# An antibody Fv against a Corynebacterium META domain protein

The binder, an antibody Fv, covers an extended loop and a neighbouring short helix on a META domain-containing protein from Corynebacterium. Every structure and outcome here is a computational prediction, untested at the bench.

Target sequence: MSDTSPDSPTDSPTDFTGTWVDPDGKGYLSFDGDGGITGSDACNGITTTYSVDGTTATVEPFPTTMMACGDGWSQWLLGVSTVELGDGALTVLGRDGEELGTLVPGSEPGDKPE

Starting design: VH: EVQLQESGPSLVKPSQTLSLTCSVTGDSITNGFWSWIRKFPGNKLEYMGYILNEGFIYYHPSLKSRISITRDTSKNQYYLQLNSVTTEDTATYYCASLSELVWGAGTTVTVSS VL: DIVLTQSPATLSVTPGDSVSLSCRASQSVSDFLHWYQQKSHESPRLLIKYATERASGIPSRFSGSGSGTDFTLSINSVETEDFGMYFCQQLNTQSVTFGGGTKLEIK

Numbering runs sequentially along each chain, without an antibody scheme. Binder residues are marked heavy or light; all others are the target's.

At the start, M66 in the target loop lies among heavy F33, heavy Y50, heavy L98 and light L91, with heavy S99 hydrogen bonding to its backbone. The light chain follows P61 through T65, while CDR-H2 meets the helix. Each step alters the working design, the best so far.

## CDR-L3 and its neighbours across the loop and helix

Step 1 makes the swaps light T93I and light Q94Y. The threonine hydrogen bonds to the F62 backbone and touches T64, and the glutamine rests on P61. Computed binding goes up, and both swaps are kept. Light I93 now sits against M66, L78 and G79, while light Y94 lies on G79 and R95 and hydrogen bonds to their backbones. Light N92 picks up a bond to the F62 backbone. The pair probably helps by covering hydrophobic surface and adding polar anchors beside it.

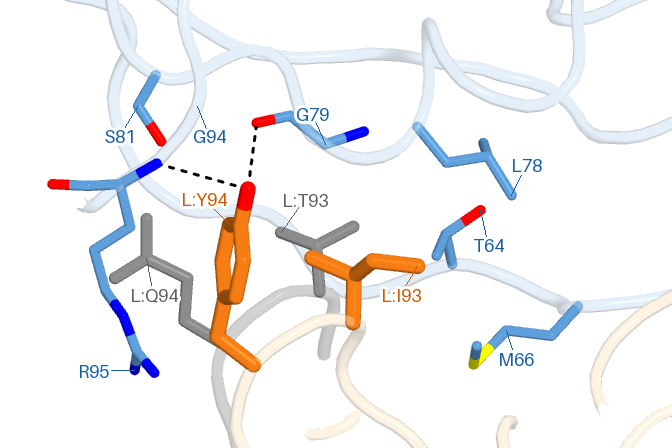
Light T93I and light Q94Y near M66, L78, G79 and R95, with old side chains gray, new ones orange and target residues blue. Only one of the repeated predictions is pictured each time, with dashes for its possible hydrogen bonds; the discussion ignores those that don't recur across predictions.

Step 2 tries light N92T and light I93Y, changing the asparagine bonded to F62 and the isoleucine on M66, L78 and G79. The result is a far poorer predicted binder and is set aside. The threonine touches F62 and P63 without the hydrogen bond, the tyrosine keeps the isoleucine's partners, and heavy F56 leaves G79. An aromatic ring may be too bulky between loop and helix.

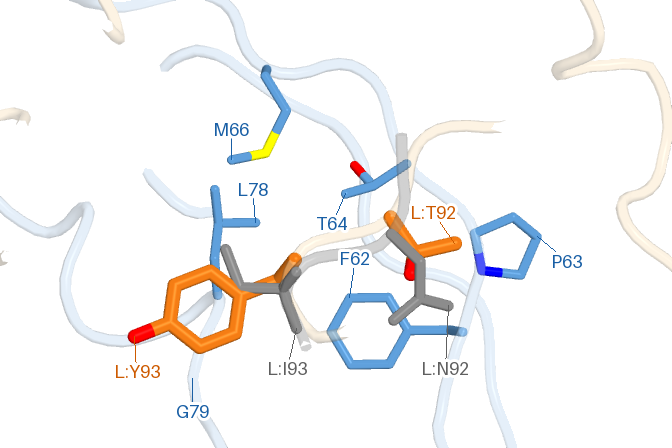
Light I93Y and light N92T beside F62, P63, M66 and L78.

Step 3 pairs heavy F33W, at a contact with M66 and L78, with light Y94P, at the contact with G79 and R95. Computed binding goes down, so neither stays. The tryptophan also reaches W73, and heavy N53 bonds to Q75, but the proline merely rests on R95. It has neither a hydroxyl nor a backbone NH, and the lost hydrogen bonds may outweigh the gains.

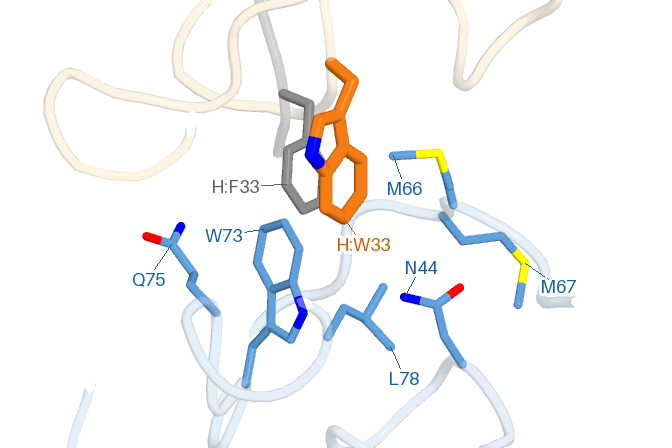
Heavy F33W among M66, W73, Q75 and L78.

Step 4 brings in heavy L52K and light F32Y. The leucine touches Q75, and the phenylalanine lies along P63, T64 and T65. This pair is predicted to weaken binding greatly and is dropped. The lysine adds a bond to the Q75 backbone and the tyrosine keeps the same neighbours, but heavy F56 loses W76, heavy S99 loses M67 and light I93 loses M66. The more polar side chains may shift the binder off its hydrophobic contacts.

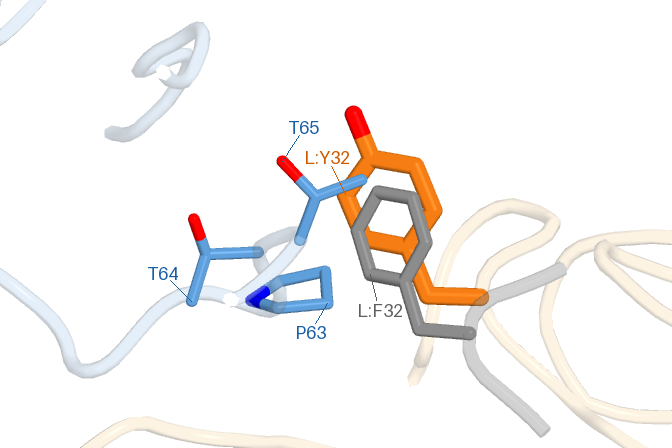
Light F32Y alongside P63, T64 and T65.

Step 5 combines light L91V and light N92T. The leucine only grazes T64 and M66, and the asparagine bonds to the F62 backbone. The variant is predicted to bind more tightly and becomes the working design. Light V91 meets M66, light T92 covers P61 and F62, and backbone hydrogen bonds join light V91 to T64 and light I93 to F62. Beta-branched residues favor an extended chain, which may align CDR-L3 with the target loop. Light N92T also appears in step 2, so its effect seems to depend on, or be outweighed by, its partner swap.

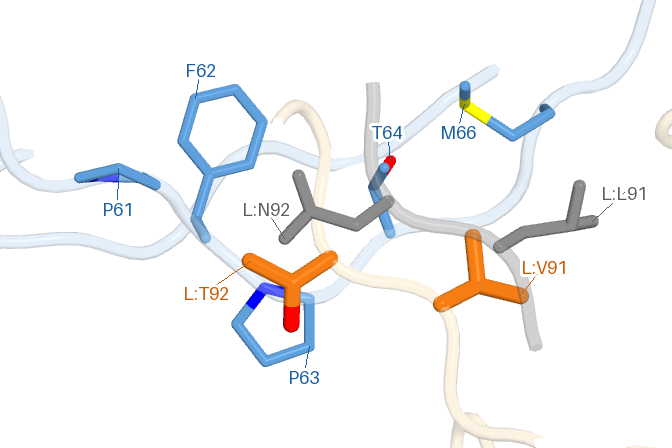
Light N92T and light L91V next to P61, F62, T64 and M66.

## The flanks at Q75 and T65

Step 6 tests heavy L52F and light Y50A, where the old residues touch Q75 and T65 respectively. The combination is predicted to be harmful and is not kept. The phenylalanine still touches only Q75, and the alanine has no lasting contact. Taking the ring away from T65 is the likelier cost.

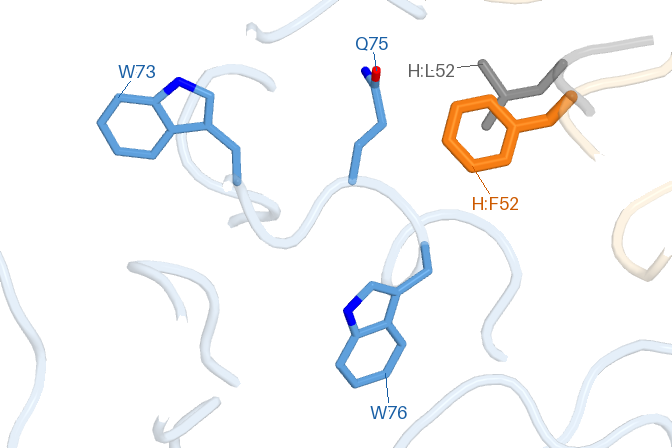
Heavy L52F near W73, Q75 and W76.

## The light chain from P61 to R95

Step 7 introduces light F32H and light I93N. The phenylalanine covers P63 to T65; the isoleucine touches P61, F62, T64, M66 and L78. Computed binding goes down, leaving the working design unchanged. The histidine keeps the loop contacts. The asparagine bonds to the F62 and L78 backbones but gives up M66, as does light V91. Added hydrogen bonds seem a poor trade for hydrophobic contact here.

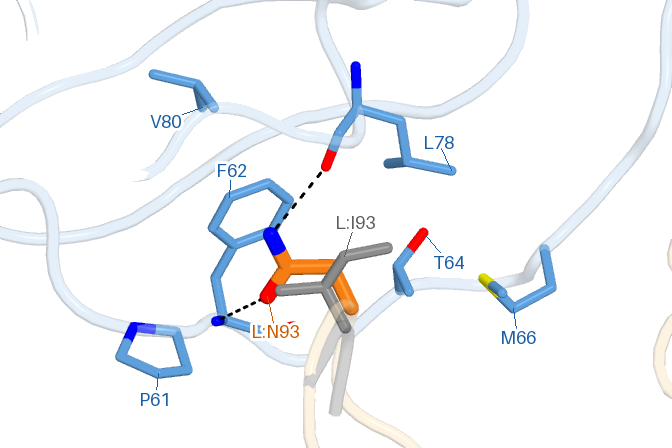
Light I93N among F62, T64, M66 and L78.

Step 8 makes light T92L and light I93L, replacing the threonine on P61 and F62 and the isoleucine that spans loop and helix. This is a poorer predicted binder and is discarded. Light L92 touches P63, light L93 retains only M66 and L78, and the backbone bonds to F62 and T64 disappear. Leucine lacks a beta branch, so shape may matter as well as hydrophobicity.

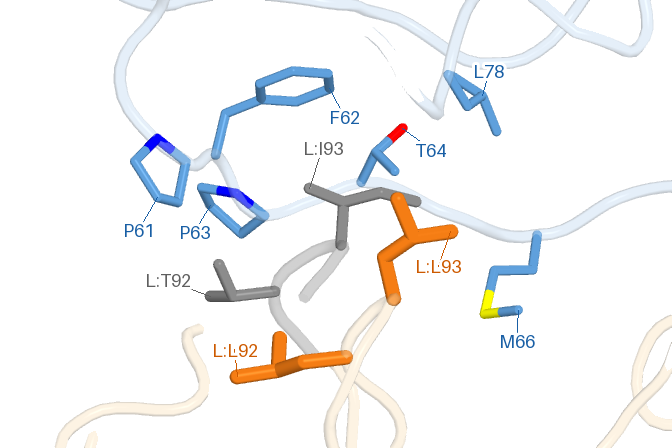
Light I93L and light T92L beside F62, P63, M66 and L78.

Step 9 groups light Y50T, light T92W and light I93L. The tyrosine touches T65, the threonine P61 and F62, and the isoleucine both the loop and L78. Computed binding goes down sharply, and none is retained. Light T50 makes no stable contact, light W92 lies on F62 and P63, and light L93 holds M66 and L78. The backbone pairing is again lost, suggesting that the costs seen in steps 6 and 8 combine.

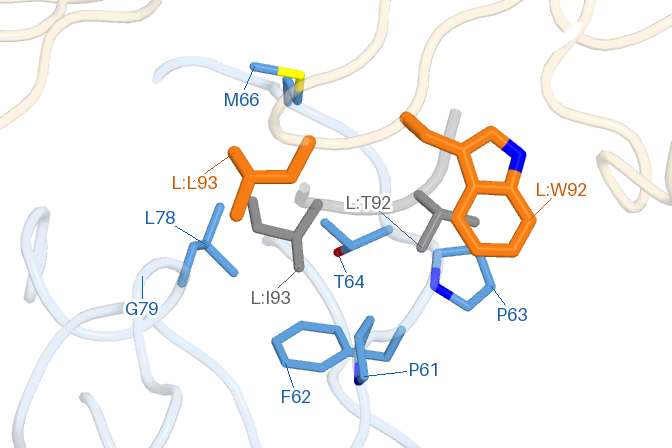
Light I93L and light T92W near F62, P63, M66 and L78.

Step 10 joins light F32Y, along P63 to T65, with light Y94M, where the tyrosine bonds to G79 and R95. The variant is predicted to bind much more weakly and is dropped. Light Y32 keeps the same partners, while the methionine touches R95 without hydrogen bonds. Their loss is a plausible cause, though light F32Y, shared with step 4, may carry a cost that its contacts do not reveal.

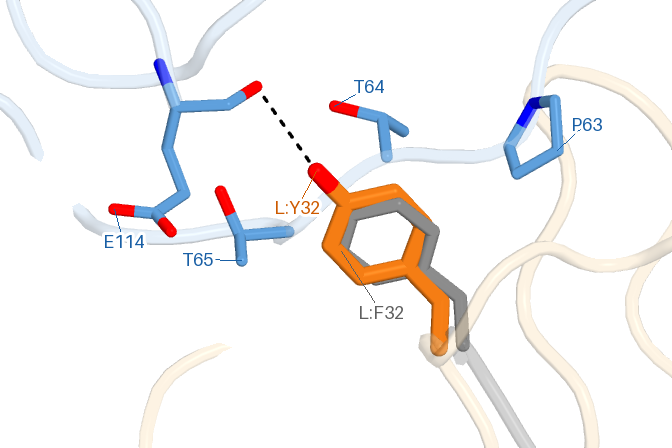
Light F32Y with P63, T64, T65 and E114.

Step 11 takes light T92G with light Y94M. The threonine rests on P61 and F62, and the tyrosine on G79 and R95. These swaps are predicted to be very harmful, and the working design stands. The glycine just brushes T64, and the backbone pairing with F62 and T64 goes. The methionine reaches G79 and R95 but bonds to neither. CDR-L3 probably loosens on both sides, with flexible glycine doing little to hold its shape.

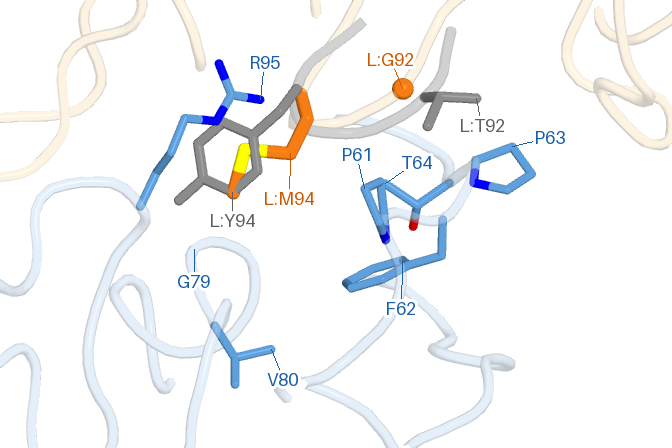
Light Y94M and light T92G near P61, F62, G79 and R95.

## CDR-L1 and the rim around M66

Step 12 makes heavy G55K, light D31K and light F32L. The glycine skims E98 and L100, the aspartate has no regular partner, and the phenylalanine covers P63 to T65. The set is predicted to strengthen binding, and all three enter the working design. The leucine keeps the loop contacts, heavy F56 trades L78 for L100, and heavy S99 gains A68, although light V91 loses its T64 bond and its hold on M66. Neither lysine makes firm contact, but added positive charge may suit this acidic target. No single swap can be credited.

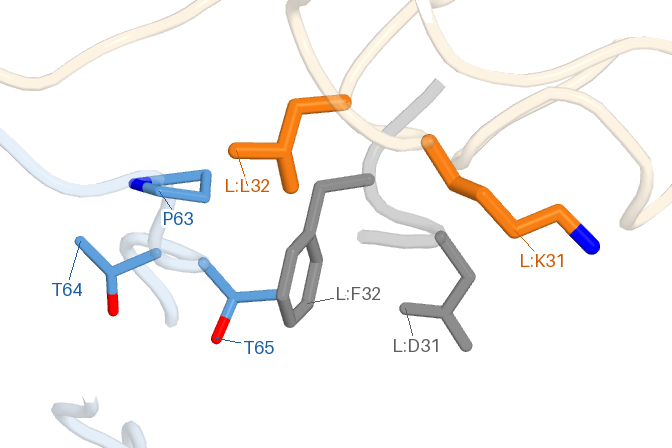
Light F32L and light D31K with P63, T64 and T65.

Step 13 tries light V91H and light Y94E. The valine now only grazes T64 and M66, while the tyrosine bonds to G79 and R95. Computed binding goes down steeply, so both are rejected. The histidine bonds to the T64 backbone and meets M66, but the glutamate touches R95 without a salt bridge and leaves G79. Opposite charge apparently cannot replace the tyrosine's fit.

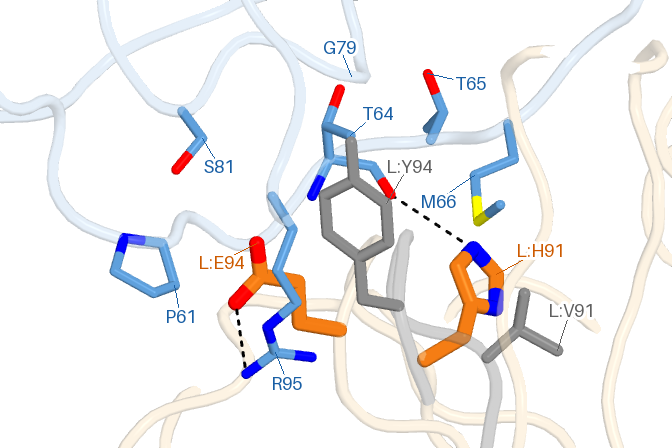
Light Y94E and light V91H beside T64, M66, G79 and R95.

Step 14 pairs heavy N31Y with light L32P. The asparagine bonds to the G70 backbone, and the leucine lies along P63 to T65. A much poorer predicted binder results and is not carried forward. The tyrosine hardly reaches Q75, and the proline only skims T64 and T65. Loosening both edges probably outweighs the new contacts of heavy F33 with W73 and light V91 with M66.

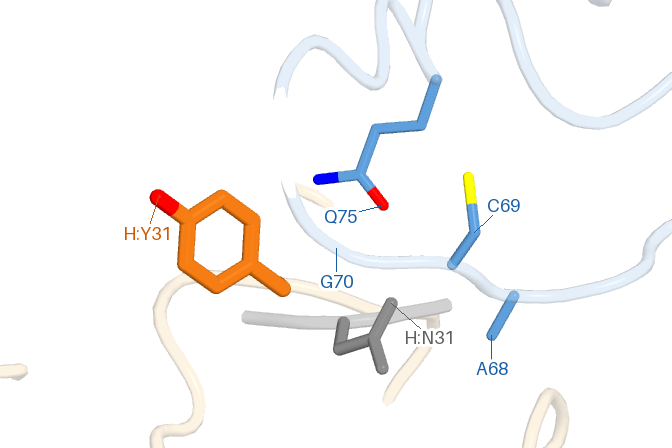
Heavy N31Y near A68, C69, G70 and Q75.

Step 15 combines heavy S99W, light L32A and light I93R. The serine bonds to the M66 backbone and touches M67 and A68, the leucine covers P63 to T65, and the isoleucine meets M66 and L78. The trio is predicted to weaken binding severely and is discarded. The complex cannot be placed reliably, so new contacts are unknown. Crowding at the loop and a charge on the hydrophobic patch are possible causes.

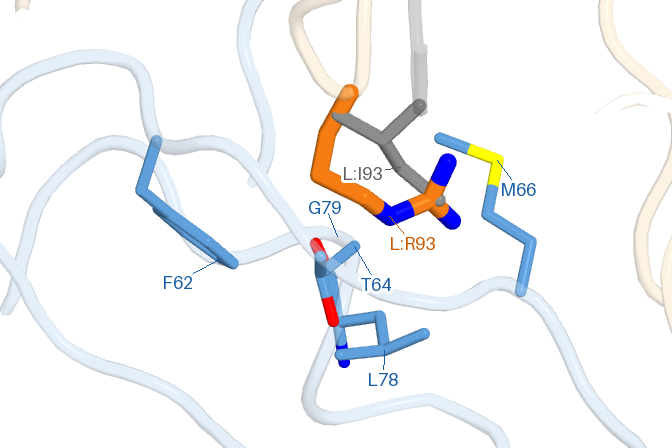
Light I93R with F62, M66, L78 and G79.

Step 16 makes heavy K55V, heavy I57T and light L32F. The lysine lightly brushes E98, E99 and L100, the isoleucine has no persistent contact, and the leucine lies on P63 to T65. The variant is predicted to bind more weakly and is set aside. All three positions keep their contact patterns, while light V91 gains M66 and light T92 gains P63. The contacts do not explain the decline; losing a positive charge near the glutamates might.

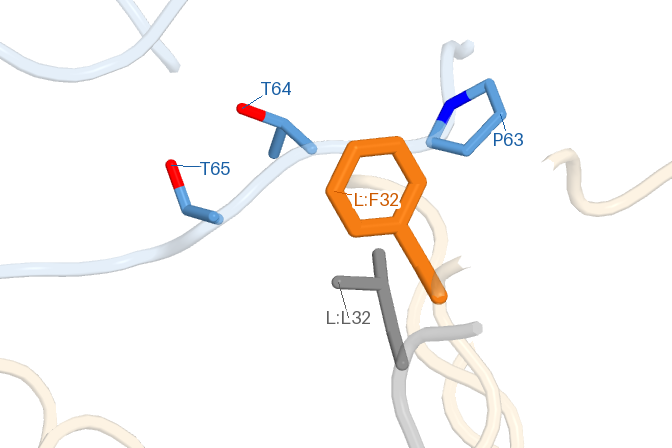
Light L32F alongside P63, T64 and T65.

Step 17 brings together heavy G32W, light L32Y and light I93K. The glycine grazes A68 and Q75, the leucine covers P63 to T65, and the isoleucine sits on M66 and L78. Computed binding goes down a long way, and the swaps are dropped. No dependable binding arrangement emerges. As in step 15, bulk at a small residue's position and charge beside M66 are suspects that cannot be separated.

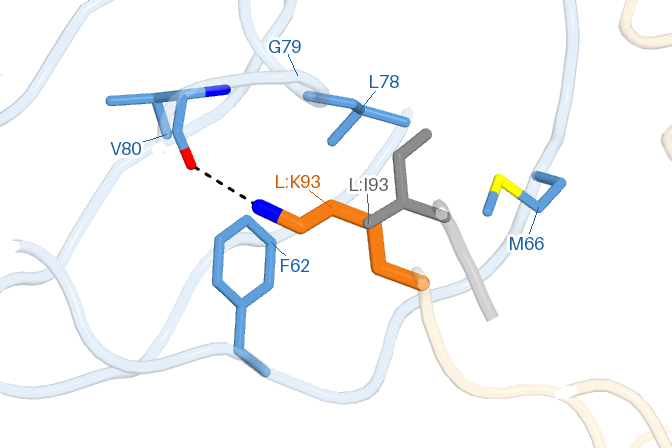
Light I93K with F62, M66, L78 and V80.

## The interface as a whole

The best design is the one from step 12, a far better predicted binder than the start, with a confidently modelled interface. It carries heavy G55K and the light-chain swaps D31K, F32L, L91V, N92T, T93I and Q94Y.

Final design: VH: EVQLQESGPSLVKPSQTLSLTCSVTGDSITNGFWSWIRKFPGNKLEYMGYILNEKFIYYHPSLKSRISITRDTSKNQYYLQLNSVTTEDTATYYCASLSELVWGAGTTVTVSS VL: DIVLTQSPATLSVTPGDSVSLSCRASQSVSKLLHWYQQKSHESPRLLIKYATERASGIPSRFSGSGSGTDFTLSINSVETEDFGMYFCQQVTIYSVTFGGGTKLEIK

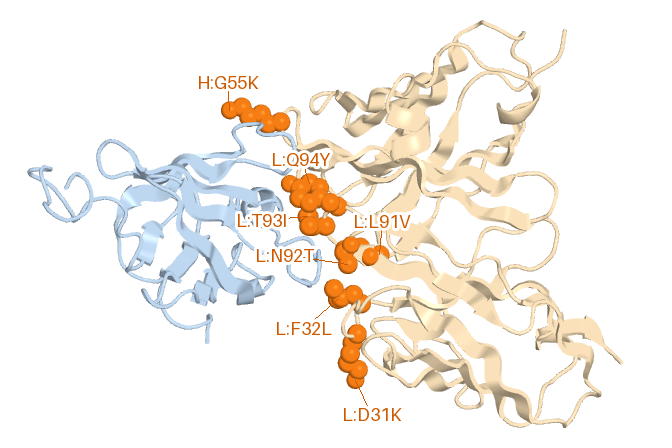
The whole final complex, with the target pale blue, the binder pale orange and side chains that differ from the start as orange spheres.

The predictions favor a hydrophobic enclosure for M66 and L78, built from heavy F33, heavy Y50, heavy L98 and light I93, with heavy L52 and heavy F56 on the helix. Around it they favor hydrogen bonds to the target backbone: heavy S99 to M66, heavy N31 to G70, and light Y94 to G79 and R95. Compact beta-branched residues suit light 91 and light 92, leucine suits light 32, and tyrosine at light 50 covers T65. Positive charge may help at the acidic rim, where heavy K64 forms a salt bridge with D96.

Because every swap comes with others, the cautions are inferences. The predictions disfavor replacing light Y94, shrinking light Y50, putting tyrosine or proline at light 32, and placing tryptophan at heavy 32 or heavy 99. At light 93 they favor keeping isoleucine, since every design that exchanges it for an aromatic, polar or charged residue, or even leucine, is predicted to bind more weakly.